# Editing a minibinder against Mytilus cell adhesion molecule-related/down-regulated by oncogenes

The target is cell adhesion molecule-related/down-regulated by oncogenes, from Mytilus, possibly a single domain of it.

Target sequence: MIKPSVSLANVKTVLEGSSVLTILCNAEGIPVPSVTWEYLEKPSLPHNARQVAHYLVFENVSSIDGGHYVCTAKNSIGIDRKVVQVIVKAINEHPHIAPVIHAPSTIQEKYYTEARITCNVTGDPTPNVAWIHNDNPVQSSGNTLVIHSVTNATTGTYTCIATNDAGSSQANILLKVTYDVPKIVTPPVTSVIMAGHAHNFTCIATGHPEPKIIWTYNMFTKHTTDMPSHHLLKHDSVLTLYSVTTQDSGLLTCTAQNEFGEDHVSVSVIVRSPNPVG

Starting minibinder: GPRTLRFTYKGVETEYDYDKGILRLYATELSIDTLVKILAKVVKKSKKRGYKLTAFEVRMYVYDLKTKKLRRRRALAHVDKDGDLIINFYPEEN

Backbone model:
């Protein structure tokens, strides 16, 4: 035979208006213990509370149910008792709050860059957020949609849909894509070079996507686009001519190019003999 | 099968669908006392099968023999960390 042993929570918190709350007095023992529930604050249980087997059951929970409840378990060997405090939390006078979305109507990003679209949402309970683009659901990380590389396929209207049990709301965000055509901001300079010497030419451009620099050359004495035979490309942006001859005089062109356009500039390169006659 | 728990208790036919999280009860009468005992049995039997239930929908189909009408009610049952139940009935349509 085993004397009773009661397991019972110390505190039970419940919302006012809950339809049913049960609290089990878990009583073990041999013989099986009998269980009695008592309300410490008053001689009888609240009118909406009753014992069902080892359970204390409340129907339509109200603020009057708060307080301390004693479970007593008894068999022929002994008695054990435990107390639970019931705390009834009031529901706010407000109903749940339907979602409200705050988002920009338009965002603009450059080709092949990352776009982040955030759907700022209020509501209670906290709304769930879903995203749609071109009538298809799109994956997101919480309230933020990340587009890793903006292209023509990723442009257009994205719809943020916020939902909770009080309602739903949606907002449209237009993603526009842009580019920058190339522009040479540091052109090469018309130069006079002494035969046998070296000279550096620089060409720097802006643009998006980053422009490619292309050097071309037209010698005055030849109808060709060949570079002078002694040249070196240090980087795309720097051309070195060295050990030049008077036959290397010509028109040097820097072209800055991306998929959306180009810019170019041409300058004269004049190679002189170091000791002119006459 | 193993994806469904079925039993009868005090004339109430009980079916729990583990895939959907829906408990269906079929009865001619269903008191709160019987409901509480059934929900407690569902939780206990599910634990023995390796399922720890924390929340599920309850659909109650009660055929009232006096009126010969089927009354449908729904509720959401929550099982807290102590194993105690909180049950919230959905509003009835009048």
């Amino acid at each position: 035979m085993i004397k009773p042993s009661v397991s019972l929570a110390n505190v039970k918190t419940v919302l006012e208006g809950s339809s049913v709350l049960t609290i089990l007095c878990n009583a073990e023992g041999i013989p099986v213990p009998s269980v009695t529930w008592e309300y410490l604050e008053k001689p009888s249980l609240p009118h909406n509370a009753r014992q069902v087997a080892h359970y204390l059951v409340f129907e339509n929970v109200s603020s009057i149910d708060g307080g301390h409840y004693v479970c007593t378990a008894k068999n022929s060997i002994g008695i054990d008792r435990k107390v639970v405090q019931v705390i009834v939390k009031a529901i706010n006078e407000h109903p749940h709050i339907a979602p409200v979305i705050h988002a920009p109507s338009t965002i603009q990003e450059k080709y092949y860059t990352e776009a982040r679209i955030t759907c700022n949402v209020t509501g209670d309970p906290t709304p769930n957020v879903a995203w749609i683009h071109n009538d298809n659901p799109v994956q997101s990380s919480g309230n933020t949609l990340v587009i890793h590389s903006v292209t023509n396929a990723t442009t257009g209207t994205y719809t943020c849909i916020a939902t909770n049990d009080a309602g739903s709301s949606q907002a449209n965000i237009l993603l526009k894509v842009t580019y920058d055509v190339p522009k040479i901001v540091t052109p090469p300079v018309t130069s006079v070079i002494m035969a046998g010497h070296a000279h550096n030419f620089t060409c720097i451009a802006t643009g998006h996507p980053e422009p490619k620099i292309i050097w071309t050359y037209n010698m005055f004495t030849k109808h060709t686009t060949d570079m002078p035979s002694h040249h070196l490309l240090k980087h795309d942006s720097v051309l070195t001519l060295y050990s030049v001859t008077t036959q290397d005089s010509g028109l040097l062109t820097c072209t800055a190019q991306n998929e959306f356009g180009e810019d170019h500039v041409s300058v004269s390169v004049i190679v002189r003999s170091p000791n002119p006659v006459g | 099968g193993p994806r469904t728990l079925r039993f009868t208790y005090k004339g109430v036919e009980t079916e729990y669908d583990y895939d959907k999280g829906i408990l269906r009860l079929y009865a001619t009468e269903l008191s709160i006392d019987t409901l509480v005992k059934i929900l407690a049995k569902v939780v206990k039997k599910s634990k023995k099968r390796g399922y720890k239930l924390t929340a599920f929908e309850v659909r109650m189909y009660v055929y009232d023999l006096k009126t010969k009408k089927l009354r449908r009610r729904r509720a959401l049952a929550h099982v807290d960390k102590d194993g105690d139940l909180i049950i919230n009935f959905y509003p009835e349509e009048n």

All structures and binding outcomes described here are computed, not measured.

## The first helix

The first step is Ile32→Tyr/Val36→Tyr, in the binder's first helix. Ile32 rests against the target's Val20 and Glu59, and Val36 against its Thr22. Grafting the pair onto the starting design greatly loosens its predicted grip on the target. No reliable bound arrangement emerges, so there are no new contacts to read. The aromatic rings may be too bulky for a helix lying against a sheet, though either edit could be responsible. The starting design remains the parent sequence, on which further edits are made.

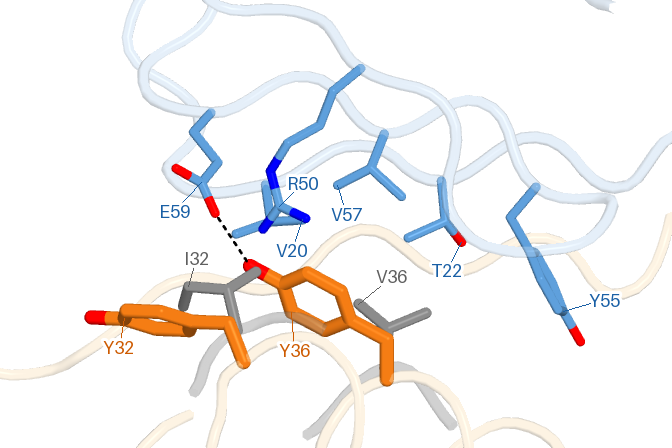
Ile32→Tyr/Val36→Tyr near the target's Val20, Thr22, Tyr55 and Glu59, with old side chains in gray, new ones in orange and target residues in blue. These views use one predicted model apiece and draw its polar contacts as dashes; the text counts only contacts that most of the models share.

## The binder's strands

Next comes Leu85→Met, in the binder's sixth strand. Leu85 hydrogen-bonds through its backbone to the target's Thr22 and also packs against it. Relative to the parent sequence, the edit seems to strongly favor complex formation in the model. Met85 keeps the same interactions, while binder Asp82 stops touching the target's Ala9 and binder Asp84 stops touching Thr22. These contacts do not explain the gain, but unbranched, flexible methionine may fit the surface more easily than leucine. Met85 is carried forward.

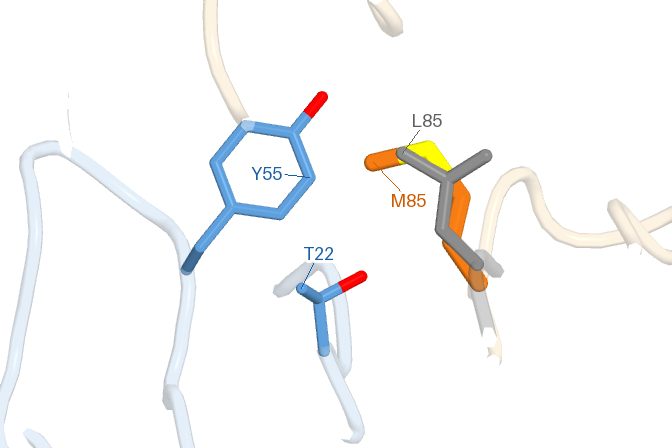
Leu85→Met beside the target's Thr22 and Tyr55.

Thr4→Ile alters a residue in the binder's first strand that has no lasting contact with the target. The variant is predicted to bind about as strongly as the parent sequence. Ile4 is likewise away from the interface, which probably explains the indifference. Thr4 is retained.

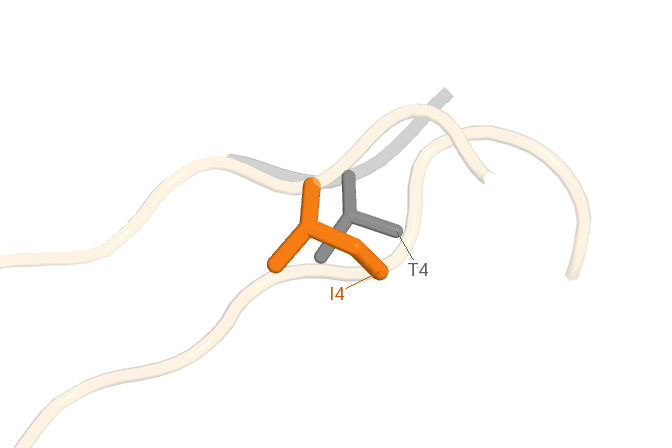
Thr4→Ile, with no target residue near enough to be drawn.

The following step is Arg74→Ile/Asp84→Ser. Arg74, in the fifth strand, makes no regular contact with the target. Asp84, in the sixth, touches the target's Lys12 and Ile23, forms a salt bridge with Lys12 and hydrogen-bonds to the backbone of Leu24. With both edits engineered in, the target is expected to find the binder a tighter partner.

Ile74 stays clear of the target. Ser84 gives up the salt bridge and the Ile23 contact, but still touches Lys12 and bonds to Leu24. A small hydroxyl may supply that bond without the cost of stripping water from a charge. Alternatively, strand-favoring isoleucine may steady the binder's fold. The effects cannot be separated, and both edits join the parent sequence.

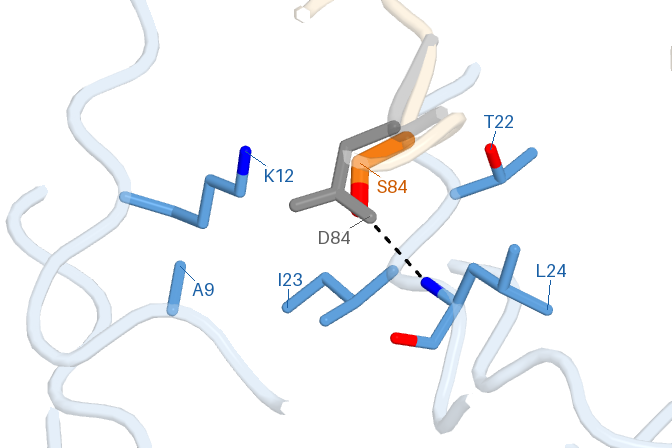
Asp84→Ser among the target's Lys12, Ile23 and Leu24.

## The surface around the target's Tyr55

Val36→Thr/Ala40→Tyr returns to the helix. In the parent sequence, Val36 now lies against the target's Thr22, Tyr55 and Val57, and Ala40 against Tyr55. When the pair is introduced, the predicted complex is much weaker. Thr36 keeps Thr22 and Tyr55 but loses Val57, while Tyr40 reaches Leu24 as well as Tyr55. Threonine may put a hydroxyl where a methyl fits better, or the tyrosine ring may displace the helix. Neither edit is kept.

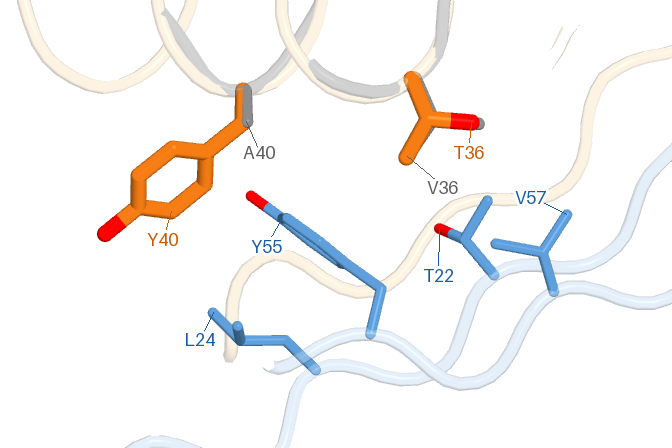
Val36→Thr/Ala40→Tyr near the target's Thr22, Leu24, Tyr55 and Val57, with the old binder laid onto the new pose.

Ala40→Phe/Met85→Leu changes the alanine facing the target's Tyr55 and the methionine that bonds to and packs against its Thr22. When this pair is modeled, the complex is greatly destabilized. Phe40 touches Thr22 and Tyr55, but Leu85 holds Thr22 only by hydrogen bonds, and binder Val36 loses Tyr55. Undoing the earlier gain at position 85 could account for much of the loss, and crowding by the ring may add to it. The parent sequence stands.

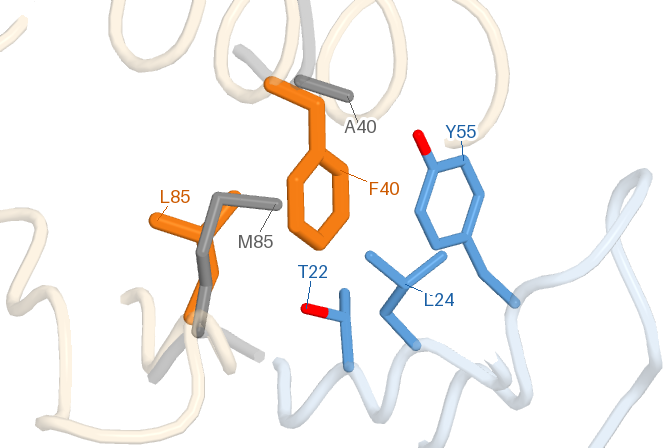
Ala40→Phe/Met85→Leu near the target's Thr22, Leu24 and Tyr55.

## The paired strand and the neighboring helix

Ile86→Arg/Phe89→Tyr edits the sixth strand. Ile86 sits against the target's Val14, and Phe89 touches its Ser19 and bonds to it through the backbone. Grafting these edits onto the parent sequence sharply loosens the computed grip. Tyr89 preserves the Ser19 interactions and adds contact with Val20. Arg86 trades Val14 for Leu21 and a hydrogen bond to the Thr13 backbone, but brings its positive charge close to the target's Lys12. Repulsion and the lost hydrophobic contact are plausible causes, although the arginine is not tested alone. Both edits are dropped.

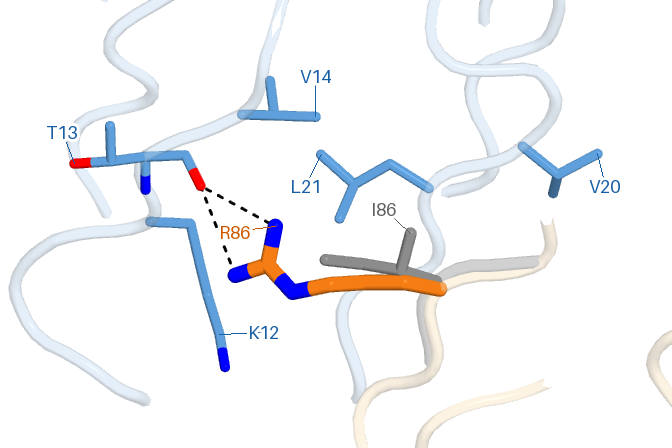
Ile86→Arg near the target's Lys12, Thr13, Val14 and Leu21, with the old binder laid onto the new pose.

Val36→Gln/Asn88→His spans helix and strand. Val36 contacts the target's Thr22, Tyr55 and Val57, while Asn88 touches its Ser18 and hydrogen-bonds to the Ser19 backbone. In the prediction, the pair seems to strongly disfavor complex formation relative to the parent sequence. The binder finds no dependable placement. Glutamine may be too long and polar for valine's niche, and histidine may not reproduce asparagine's bond. The parent sequence is unchanged.

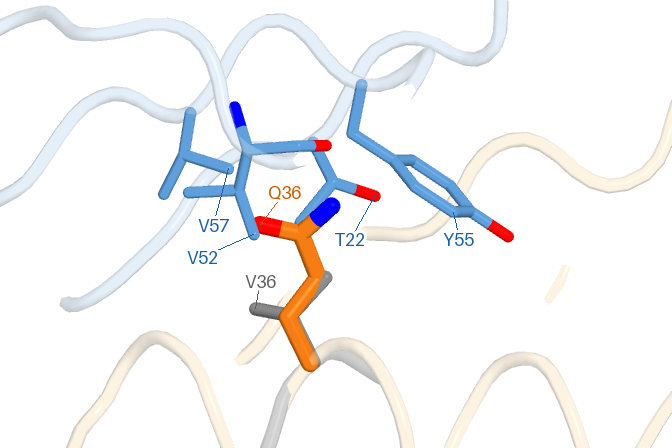
Val36→Gln near the target's Thr22, Tyr55 and Val57, with the variant laid onto the earlier design's pose.

Ile32→Val/Ala40→Gly trims the helix where Ile32 meets the target's Val20 and Glu59 and Ala40 meets its Tyr55. It seems that this variant binds more strongly than the parent sequence, as modeled. Val32 keeps only Glu59, and Gly40 just grazes Tyr55, so added contact at these positions is not the explanation. Smaller residues may let the helix settle better against the sheet, despite glycine's usual cost to helix stability. Neither edit can be credited alone, and both are carried forward.

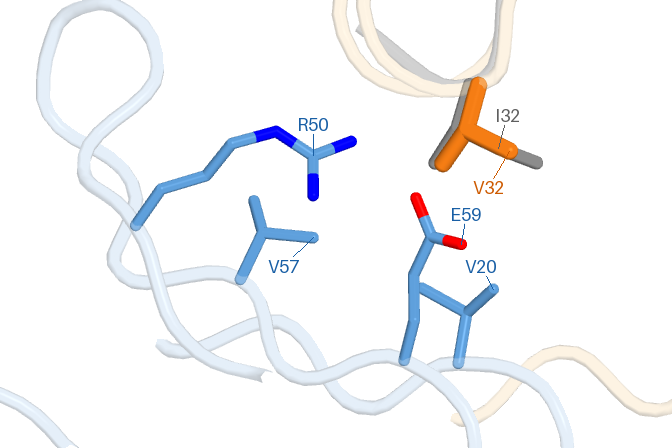
Ile32→Val near the target's Val20, Val57 and Glu59.

In Ser84→Val/Ile87→Met, the serine being replaced hydrogen-bonds to the backbone of the target's Leu24. The isoleucine pairs backbone to backbone with the target's Val20 and packs against it. With these edits, the target is predicted to find the binder a far looser partner.

Val84 touches Lys12 and Ile23 but has no hydroxyl to offer Leu24. Met87 pairs with the Ser19 and Val20 backbones yet loses the packing on Val20. The changes spread: binder Val32, Val36 and Leu39 pick up the target's Val20, Val52 and Tyr55, respectively, while Val36 and Met85 both lose their packing on Thr22, and Met85 loses a hydrogen bond there too. This suggests a shifted binder whose new contacts do not repay the lost ones. Neither edit is adopted.

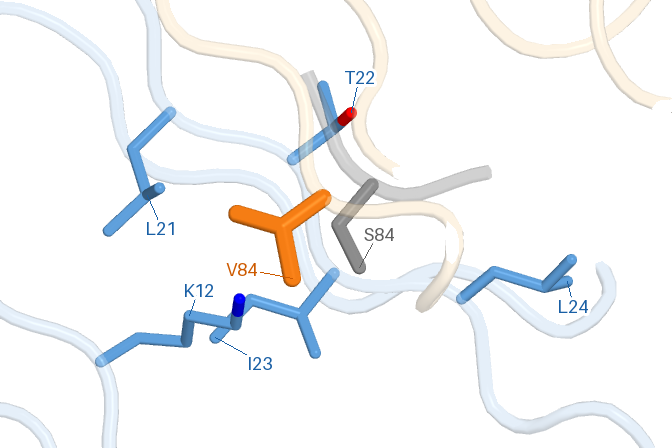
Ser84→Val near the target's Lys12, Ile23 and Leu24.

Asp80→Asn/Ile87→Glu alters the binder's charges. Asp80, in the fifth strand, forms a salt bridge with the target's Lys12, and Ile87 pairs with and leans on its Val20. When the edits are introduced, the computed complex is much weaker. No convincing bound structure results. Asparagine cannot form the salt bridge, and glutamate would place a charge against a hydrophobic residue, so either could contribute. The parent sequence stays.

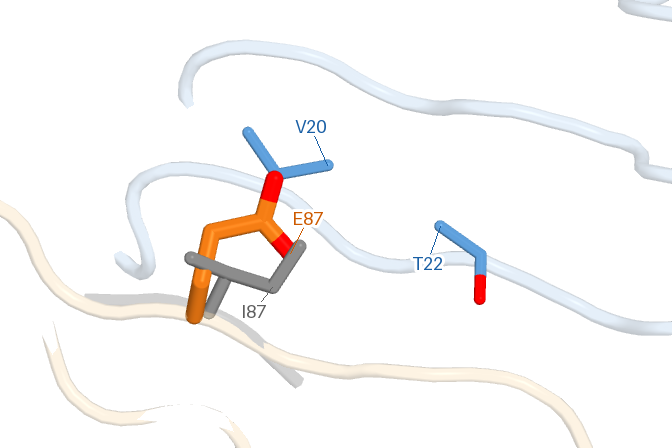
Ile87→Glu near the target's Val20 and Thr22, with the variant laid onto the earlier design's pose.

## Side chains facing the target's Val14 and Tyr55

Gly40→Trp/Ile86→Leu replaces the glycine that skims the target's Tyr55 and the isoleucine resting on its Val14. When the pair is modeled, the complex is destabilized. Trp40 lies against Leu24 and Tyr55, and Leu86 swaps Val14 for Leu21. Binder Val32 also gains the target's Val20, and binder Gly83 makes a backbone hydrogen bond to Tyr55. Extra contacts evidently need not improve a prediction: the large ring may disturb the fit, or leucine may suit the strand less well than β-branched isoleucine. Both edits are set aside.

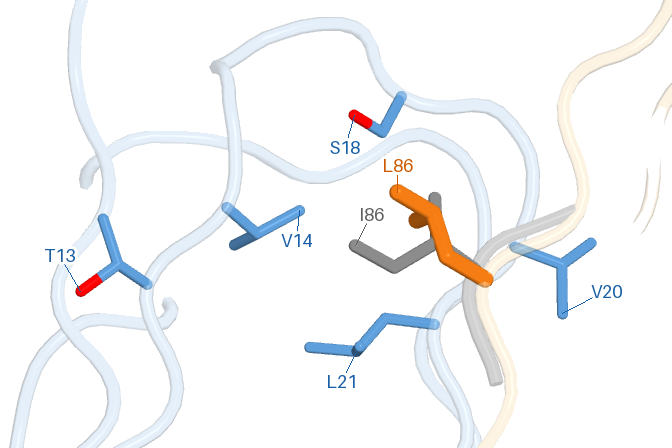
Ile86→Leu near the target's Val14, Val20 and Leu21.

Val36→Met/Asn88→His revisits the valine contacting the target's Thr22, Tyr55 and Val57, and the asparagine bonded to its Ser19 backbone. Grafting the pair onto the parent sequence greatly loosens the predicted grip. The model offers no trustworthy pose. Methionine is hydrophobic but may be too long here. However, His88 also accompanied Gln36, so the histidine could underlie both losses. Neither edit is retained.

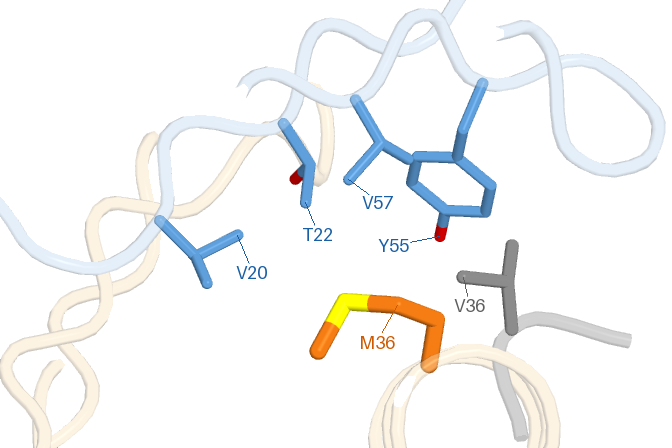
Val36→Met near the target's Thr22, Tyr55 and Val57.

Ile86→Asn/Phe89→Val removes the isoleucine against the target's Val14 and the ring against its Ser19. Relative to the parent sequence, the pair seems to disfavor complex formation in the model. Val89 maintains both the backbone bond and the packing with Ser19, whereas Asn86 only brushes Val14, Ser18 and Val20. Lost hydrophobic packing on Val14 is the likelier cause, and is shared by every replacement at position 86, though each comes with another edit. Ile86 and Phe89 remain.

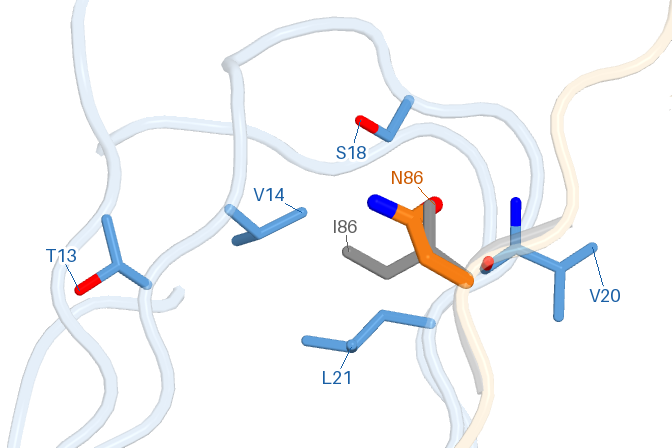
Ile86→Asn near the target's Val14, Ser18 and Val20.

Val36→Ala, made alone, shortens the side chain that meets the target's Thr22, Tyr55 and Val57. This variant is predicted to bind less strongly than the parent sequence. Ala36 hardly reaches those residues, and binder Met85 loses its packing on Thr22 and Tyr55, although binder Val32 gains the target's Val20. Valine therefore appears both to fill this space and to help position Met85. It is kept.

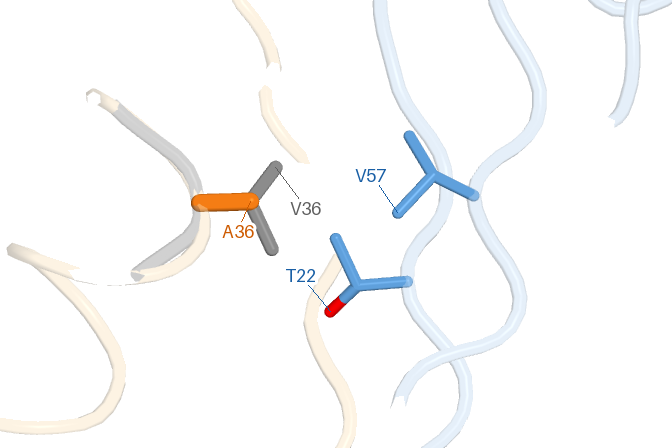
Val36→Ala near the target's Thr22 and Val57, with the old binder laid onto the new pose.

## What this target wants from a binder

The best design carries Ile32→Val/Ala40→Gly/Arg74→Ile/Asp84→Ser/Leu85→Met. It has a confidently modeled interface and is predicted to bind far better than the starting design.

Final sequence: GPRTLRFTYKGVETEYDYDKGILRLYATELSVDTLVKILGKVVKKSKKRGYKLTAFEVRMYVYDLKTKKLRRRIALAHVDKDGSMIINFYPEEN

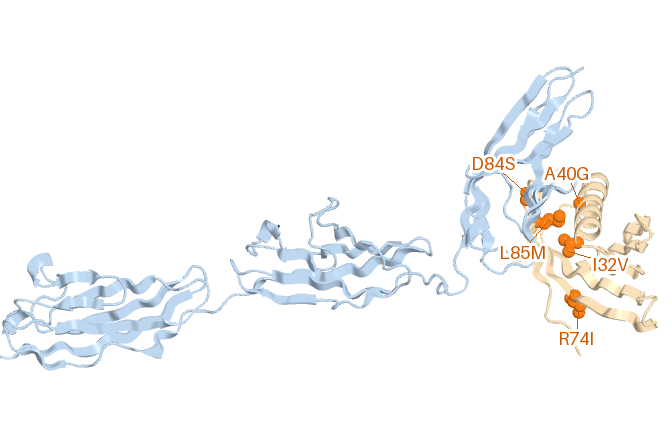
The final complex, with the target in pale blue, the binder in pale orange and side chains that differ from the start as orange spheres.

The predictions favor a binder strand that pairs with the target's backbone at Val20 and Thr22. Methionine at binder position 85, packing on the target's Thr22 and Tyr55, is the only gain isolated by a single edit. Isoleucines at 86 and 87 provide branched hydrophobic cover for the target's Val14 and Val20. On either side, binder Ser84 and Asn88 hydrogen-bond to the backbones of the target's Leu24 and Ser19, and binder Phe89 also holds Ser19.

On the helix, the predictions favor compact residues: valine at 32, glycine at 40 and especially valine at 36, where alanine seems too small. Around this core, binder Asp80 and Asp82 form salt bridges with the target's Lys12, and binder Asp33 with its Arg50. Asp33 and Lys37 also rest on the target's Val52. Of these peripheral residues, only Asp80 is ever edited.

The predictions discourage aromatic rings at binder positions 32, 36 and 40, long or polar side chains at 36, positive charge at 86 near the target's Lys12, negative charge at 87, histidine at 88 and loss of the hydrogen bond at 84. These cautions come from paired edits, so each is an inference rather than an isolated effect.